The target is an aminopeptidase, or possibly one domain of it. Its site is a patch of helices and adjoining loops where hydrophobic side chains lie among charged and polar ones.

Target sequence: MRKDKKQVIGDEIGDAQIKLFLDFEPVDATSPSLHKLIKAYRGLRIDDFERFLTFFVEAGLDLDGKDEHGNDFVALIKDQRNAADYIELIEKARG

Starting sequence of the 91-residue helical minibinder: MTKAEKRETLGWMFDLLEEILHVAAKKGMLEALFVFAKNLSERVEEFLGEDAKDEFLRQIREAIDTSSSTEEIARKLREIKTEFIERLEAQ

Folding the sequences together gives this model.
């Protein structure tokens, strides 16, 4: 019932803040593009993740990046709670 | 969630915050660290309660406001991580 909590100023994440995720760098053999996708998945709500993907694609980054075991984004998150919507967005972006 | 799953979640939350710190600091956007801490604090509230969430946010704000370098903030984030993982383990 408390509508005031939904109106709270400063809870929205702007484009510049979302774009910070494009600058993350892995410390292992994971592809840089996969690393960014995983961190965005962990740090962004679904609507912000959709916006992130727009910036990701505009930057020419690789939606199909893999870790050292050959796992892509979908393989790494498919068993996690609430992953389905993020997988749908990735597959849509892949075409 | 099991306690082990909560511990893993808190772990990658703090690792993500440290990663955000370094990228945001380079871009002159250090306040972004607090914005993301607020978003992620819902996990602290879920696992440890409202008082723990409030303390988490207070400590993050203090680290940002009172530190003279990015590396000092990073050290404080790691200290905060240790404290909150210990609180989880003590439940």
């Amino acid at each position: 019932m408390r509508k005031d909590k939904k109106q709270v100023i400063g809870d929205e994440i702007g484009d510049a803040q979302i774009k910070l995720f494009l600058d993350f760098e892995p410390v292992d053999a994971t592809s840089p593009s996969l690393h960014k996708l995983i961190k965005a998945y962990r740090g962004l709500r679904i609507d912000d993740f959709e916006r992130f993907l727009t910036f990701f694609v505009e930057a020419g980054l690789d939606l199909d990046g893999k870790d050292e075991h050959g796992n892509d984004f979908v393989a790494l998150i498919k068993d996690q709670r609430n992953a389905a919507d993020y997988i749908e967005l990735i597959e849509k972006a892949r075409g | 969630m099991t306690k082990a799953e909560k511990r893993e979640t808190l772990g990658w939350m703090f690792d993500l915050l440290e990663e955000i710190l370094h990228v945001a600091a380079k871009k002159g956007m250090l306040e972004a660290l607090f914005v993301f801490a607020k978003n992620l604090s819902e996990r602290v509230e879920e696992f440890l309660g409202e008082d723990a969430k409030d303390e988490f946010l207070r400590q993050i704000r203090e680290a940002i406001d009172t530190s003279s370098s990015t590396e000092e903030i990073a050290r404080k984030l790691r200290e905060i991580k240790t404290e909150f993982i210990e609180r989880l383990e003590a439940q």

The target's helices contribute A16, Q17, L20, F21, D23, H35, K39, R42 and G43 to the site, and its loops add G10, D11, E12, I13, F24, E25, L44, R45 and R81. All structures and outcomes here are computed rather than measured, so real binding may differ. Each candidate is compared with the parent sequence, meaning the best design so far.

## Candidate 1

Is the E19I, M29H variant predicted to bind worse than the starting sequence?

Yes, far worse. In the parent, E19 on helix 1 lies against target F24, hydrogen-bonds to target H35 and forms a salt bridge with target K39. The binder's loop residue M29 covers target A16, Q17 and L20. Isoleucine cannot make E19's polar bonds, and histidine is more polar than methionine. Either could matter, but the candidate cannot be placed reliably on the target.

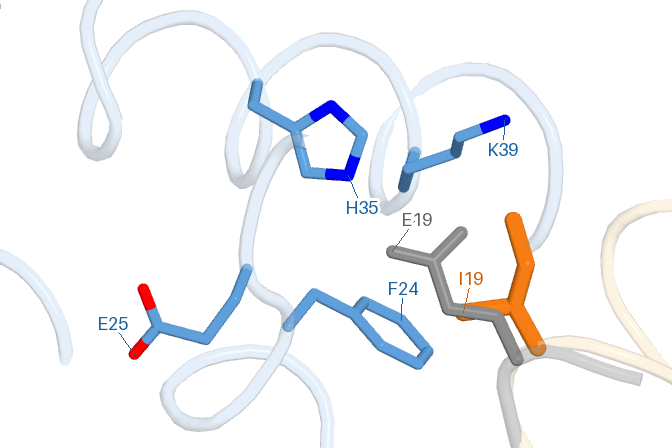
E19I beside target F24, H35 and K39, with the old side chain gray, the new one orange and target residues blue. Throughout, dashed lines are the polar contacts of just the one model drawn; a bond that most other predictions lack is treated as absent in the text.

## Candidate 2

What do W12E and V44I do to complex formation?

They are predicted to disfavor it. W12 on binder helix 1 rests against target R42, whereas glutamate finds no lasting partner despite its complementary charge. Further along the helix, E19 loses its hydrogen bond to target H35. Binder position 44 makes no steady contact either way, so losing the tryptophan is the likelier cause.

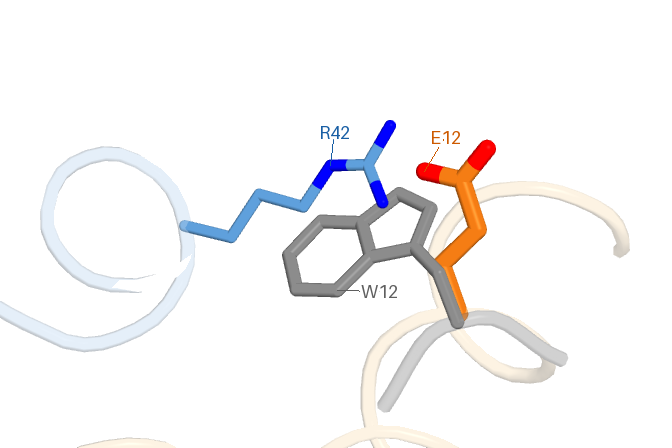
W12E beside target R42.

## Candidate 3

Suppose V35L is introduced into the binder. What happens to binding?

It is predicted to improve. V35 on helix 2 only grazes target I13 and Q17, while leucine settles against target D11 and Q17. The longer side chain probably spans a gap that valine leaves, outweighing the lost contact between binder K27 and target L20. V35L joins the parent sequence.

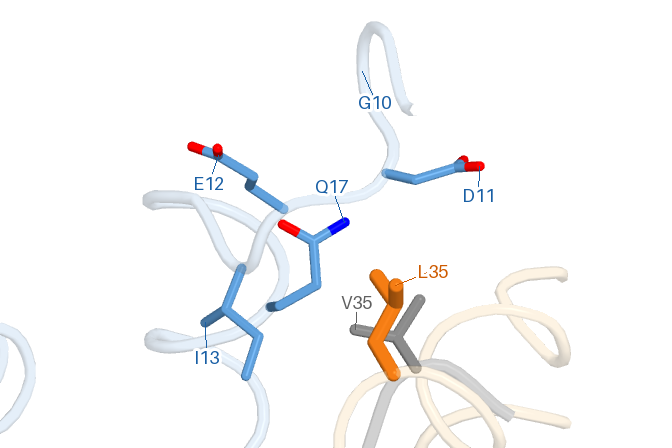
V35L near target D11, I13 and Q17.

## Candidate 4

Relative to the parent sequence, are V23S and F36S expected to raise or lower binding?

Lower it, most likely by a lot. F36 on binder helix 2 nestles among target I13, Q17, F21 and L44, and serine offers only a hydrogen bond to that glutamine. On helix 1, V23 meets target L20, D23 and F24, while S23 scarcely reaches the surface. Both mutations remove hydrophobic packing, and their shares cannot be separated.

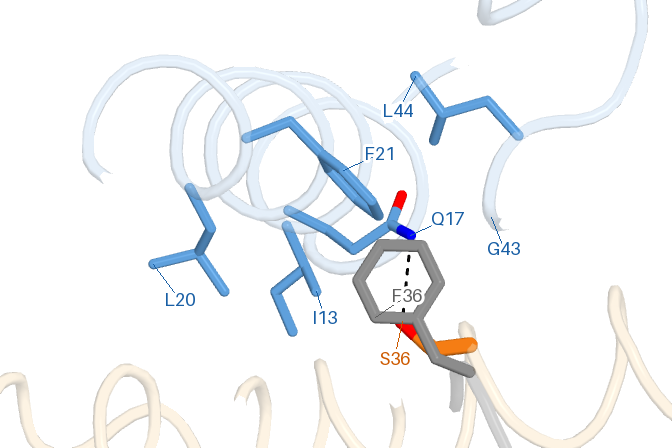
F36S among target I13, Q17, F21 and L44.

## Candidate 5

Does the L35F, R43T variant represent an improvement in binding?

No, a large regression is predicted. Binder L35 lies against target D11 and Q17, but phenylalanine holds no steady contact, perhaps because its rigid ring does not fit there. On the same helix, R43T gives up only a glancing touch on target R42. Position 35 is thus the stronger suspect, though neither mutation is tested alone.

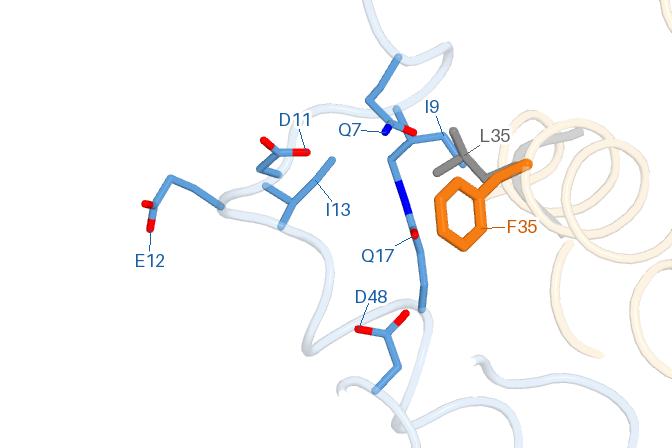
L35F near target D11, E12, I13 and Q17.

## Candidate 6

Does the W12F variant show enhanced predicted affinity over the parent sequence?

No, it is greatly diminished. Phenylalanine still leans on target R42, but binder L16 loses contact with target K39, and binder E46 loses a salt bridge to target R81. Tryptophan's broader ring may seat the binder better, although the contacts do not fully explain so large a drop.

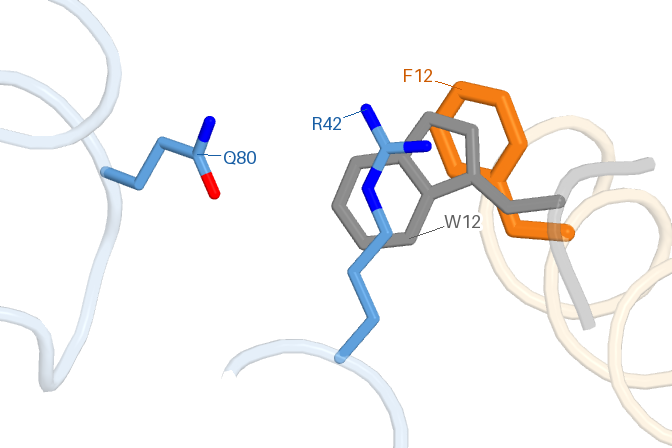
W12F with target R42 and Q80.

## Candidate 7

Is the E19R, K38R variant worse at binding than the parent sequence?

Yes, far worse in the prediction. Reversing the charge at binder position 19 trades the bonds to target H35 and K39 for a salt bridge to target D23. R38 on binder helix 2 pairs with target D11 but also approaches the like-charged target R45. The binder shifts, bringing its W12 onto target F21, F24 and K39 while its L16 and I20 lose contacts. Repulsion at either mutated position could contribute.

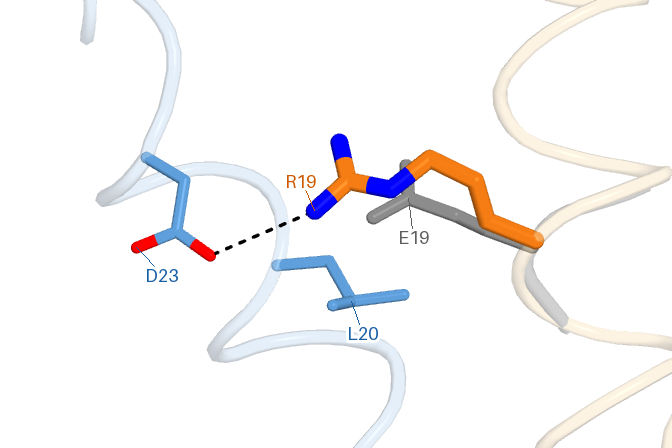
E19R near target L20 and D23, with the old binder laid onto the new pose.

## Candidate 8

How do E19L and I20H affect complex formation?

They are predicted to disfavor it strongly, and no dependable bound arrangement emerges. Leucine cannot reproduce E19's bonds to target H35 and K39, and histidine puts a polar ring where binder I20 meets target F24. Either change to helix 1 could be responsible.

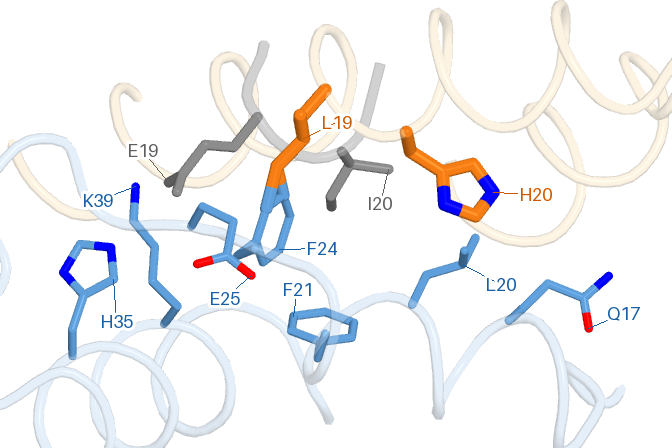
E19L and I20H near target F21, F24, H35 and K39.

## Candidate 9

Suppose the binder receives M1P and R43H. What happens to its binding?

It is expected to improve. M1, at the binder's N-terminus, rests on target R81, and R43 on helix 2 brushes target R42. Neither replacement keeps a steady contact, so the contacts do not explain the gain. Removing a positive charge near target R42 might help, but that is not tested separately. Both mutations are carried forward.

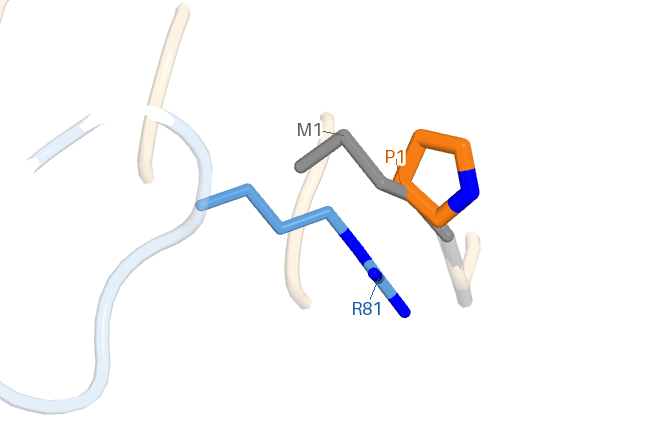
M1P beside target R81.

## Candidate 10

Are V23A and E62S expected to raise or lower binding relative to the parent sequence?

Raise it, most likely. Binder A23 keeps valine's contacts with target L20 and F24 while dropping the one with target D23, and binder I20 now reaches target F21. A smaller side chain may let helix 1 sit closer. Position 62 on helix 3 has no steady target contact, though an indirect effect is possible. Both mutations enter the parent sequence.

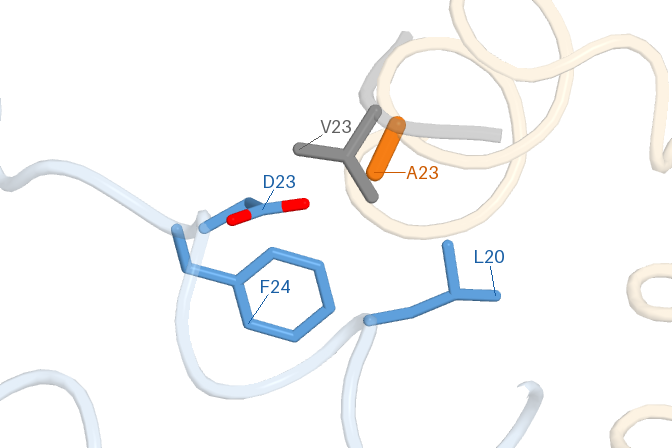
V23A with target L20, D23 and F24.

## Candidate 11

Do L16W and E31S together represent an improvement in binding?

No, they bring a large predicted regression, with no trustworthy placement on the target. L16 on binder helix 1 fits among target F21, F24, K39 and R42, where tryptophan may be too bulky. E31 on helix 2 only skims target G10, so it has less to lose.

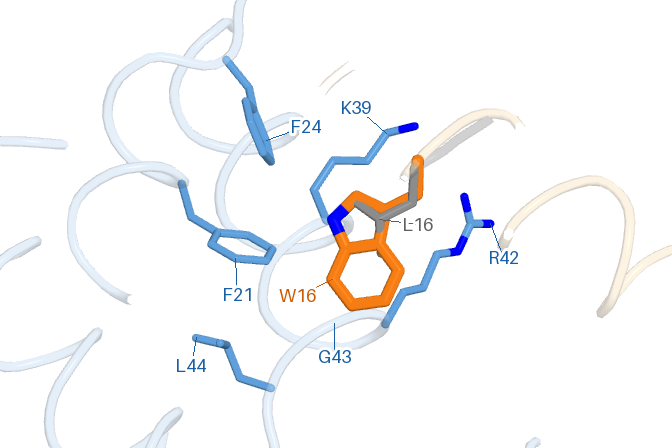
L16W near target F21, F24, K39 and R42, with the variant laid onto the parent's pose.

## Candidate 12

Does L16W alone enhance affinity over the parent sequence?

No, predicted affinity is sharply diminished, and the bound position is again uncertain. L16W is therefore enough to do the damage without E31S. The hollow between the rings of target F21 and F24 and the long side chains of target K39 and R42 appears to suit leucine but not a large double ring.

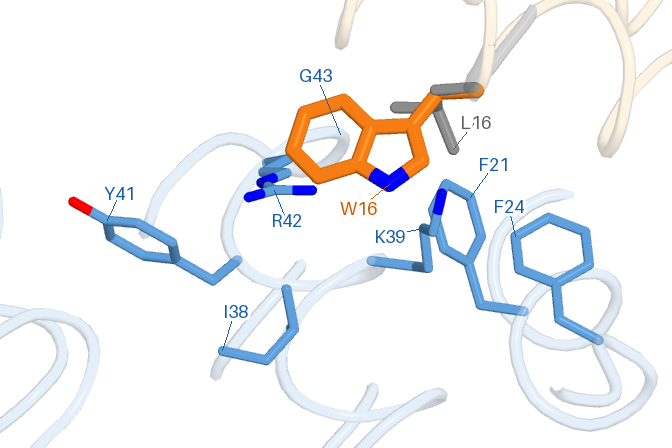
L16W among target F21, F24, K39 and R42, with the variant overlaid on the parent's pose.

## Candidate 13

Is the K27Y, N39A variant predicted to bind worse than the parent sequence?

No, they are comparable. On helix 1, tyrosine replaces K27's salt bridge to target D23 with a hydrogen bond and packing. Binder K26 takes over the salt bridge, possibly compensating, while binder I20 loses target F21. On helix 2, N39 and its replacement both touch the target only lightly. Neither mutation is kept.

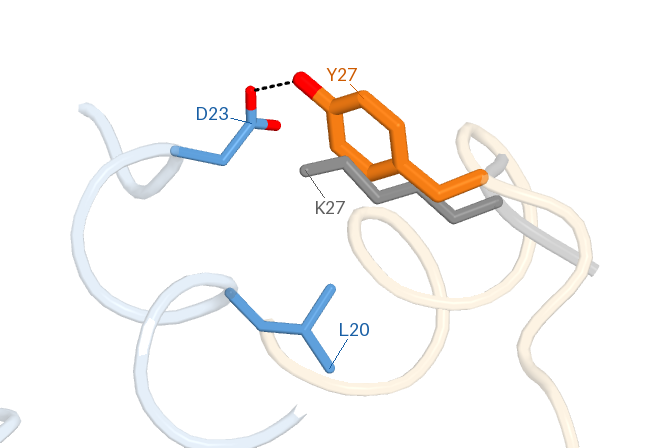
K27Y beside target L20 and D23.

## Candidate 14

What is the outcome of M29E for complex formation?

Complex formation is predicted to be disfavored. Methionine in the binder's loop lies across target A16, Q17 and L20, whereas glutamate makes no lasting contact, and binder I20 slips off target F21. A charged group probably prefers water to this largely nonpolar patch.

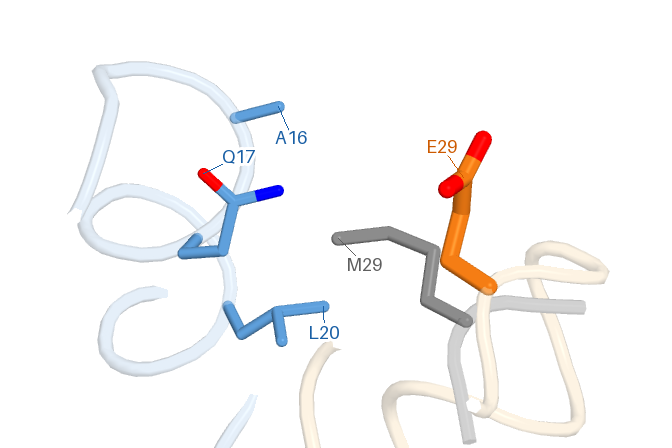
M29E near target A16, Q17 and L20.

## Candidate 15

Suppose A23L and M29A are introduced. What happens to binding?

It is expected to weaken greatly. Binder A29 no longer reaches target A16, Q17 and L20, and binder L23 contacts target D23 and F24 but leaves target L20. Binder L16 also loses packing, and E19 its hydrogen bond to target H35. Leucine may prop helix 1 away just as alanine loosens the loop.

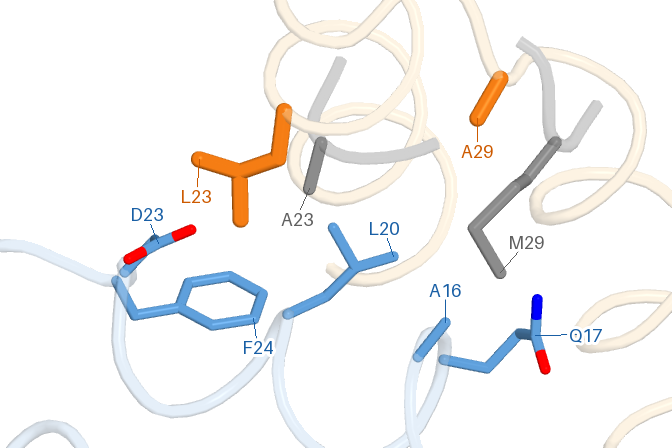
A23L and M29A with target A16, Q17, L20, D23 and F24.

## Candidate 16

Relative to the parent sequence, is F36Q expected to raise or lower binding?

Lower it, most likely by a wide margin. Glutamine hydrogen-bonds to the backbone of target G43 but gives up the ring's packing against target I13, Q17, F21 and L44. Neighboring binder L35 also loses target D11. This single mutation suggests that a polar bond cannot make up for leaving the hydrophobic pocket poorly filled.

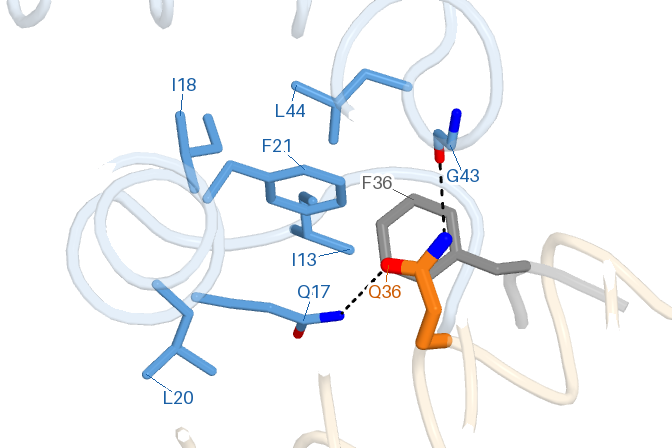
F36Q among target I13, Q17, F21, G43 and L44.

## Candidate 17

Does the M29V, F36S variant improve on the parent sequence's binding?

No, the prediction is a severe regression. Binder V29 keeps only a faint touch on target L20, and S36 again exchanges the ring's packing for a hydrogen bond to target Q17. Binder L16 and E19 lose contacts too, suggesting that shortening these side chains unsettles helix 1 as well.

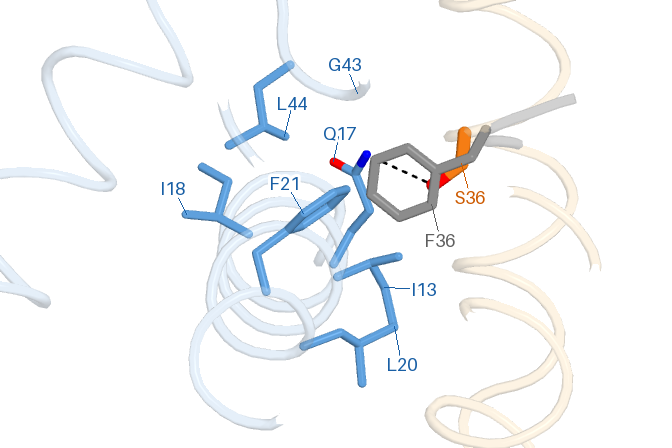
F36S near target I13, Q17, F21 and L44.

## Candidate 18

Does the E19S variant show enhanced affinity over the parent sequence?

No, its computed affinity is diminished. Serine still touches target F24 but loses the hydrogen bond to target H35 and the packing and salt bridge with target K39. With no other mutation present, this points to the value of glutamate's reach and negative charge.

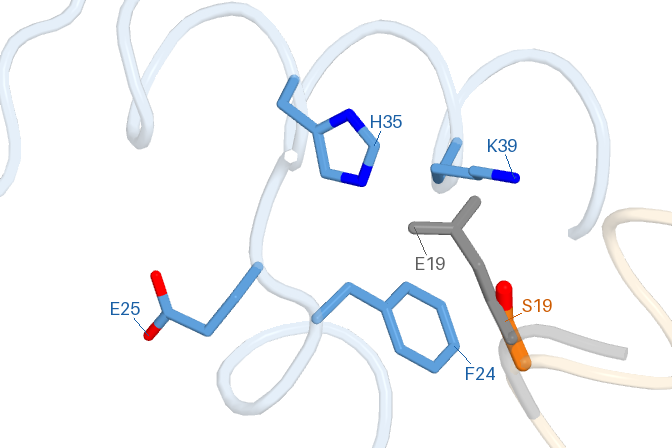
E19S beside target F24, H35 and K39.

## Candidate 19

Is the E19F, E31Q variant expected to bind worse than the parent sequence?

Yes, far worse. Binder F19 presses against target F24, H35 and K39 but forms neither of glutamate's polar bonds, while E31Q removes only a marginal contact with target G10. Packing alone seems insufficient at position 19, although E31Q may share the blame.

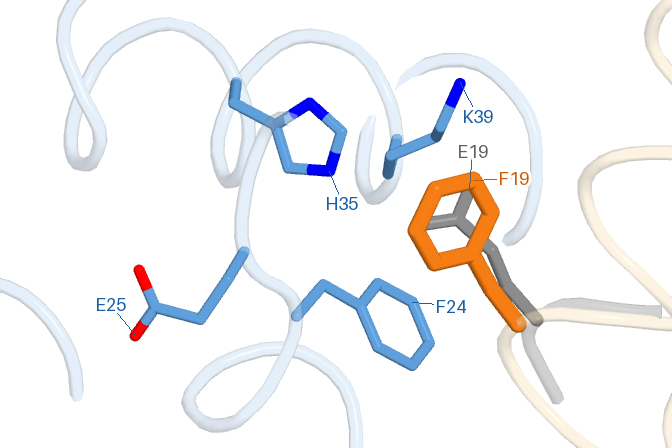
E19F with target F24, H35 and K39.

## What this target wants from a binder

Candidate 10 is the best design overall. It carries M1P, V23A, V35L, R43H and E62S, and is predicted to bind far better than the starting design.

Final sequence: PTKAEKRETLGWMFDLLEEILHAAAKKGMLEALFLFAKNLSEHVEEFLGEDAKDEFLRQIRSAIDTSSSTEEIARKLREIKTEFIERLEAQ

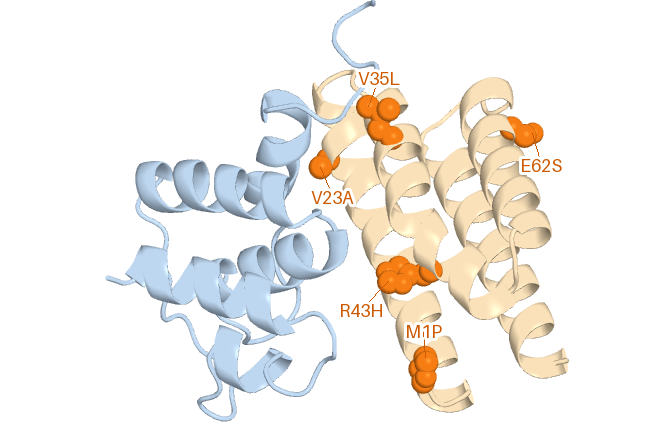
The whole final complex, with the target pale blue, the binder pale orange and side chains that differ from the start as orange spheres.

The predictions favor a hydrophobic binder face with closely matched side-chain sizes. On helix 1, L16 and I20 cover target F21 and F24, and a small alanine at 23 lies against target L20 and F24. The loop is best served by a long, nonpolar methionine at 29, over target A16, Q17 and L20. On helix 2, leucine at 35 meets target D11, E12 and I13 in the final complex, and phenylalanine at 36 fills the pocket lined by target I13, Q17, F21 and L44.

Around that core, they favor tryptophan at binder position 12 against target R42, and glutamate at 19 to pair with target H35 and K39. The pairing of binder K27 with target D23 appears more forgiving. The predictions argue against tryptophan at binder position 16, a smaller residue at 12, losing the acid at 19, and short or polar side chains at 29 and 36. Extra bulk at 23 and an aromatic ring at 35 also look unfavorable, though each appears only alongside another mutation.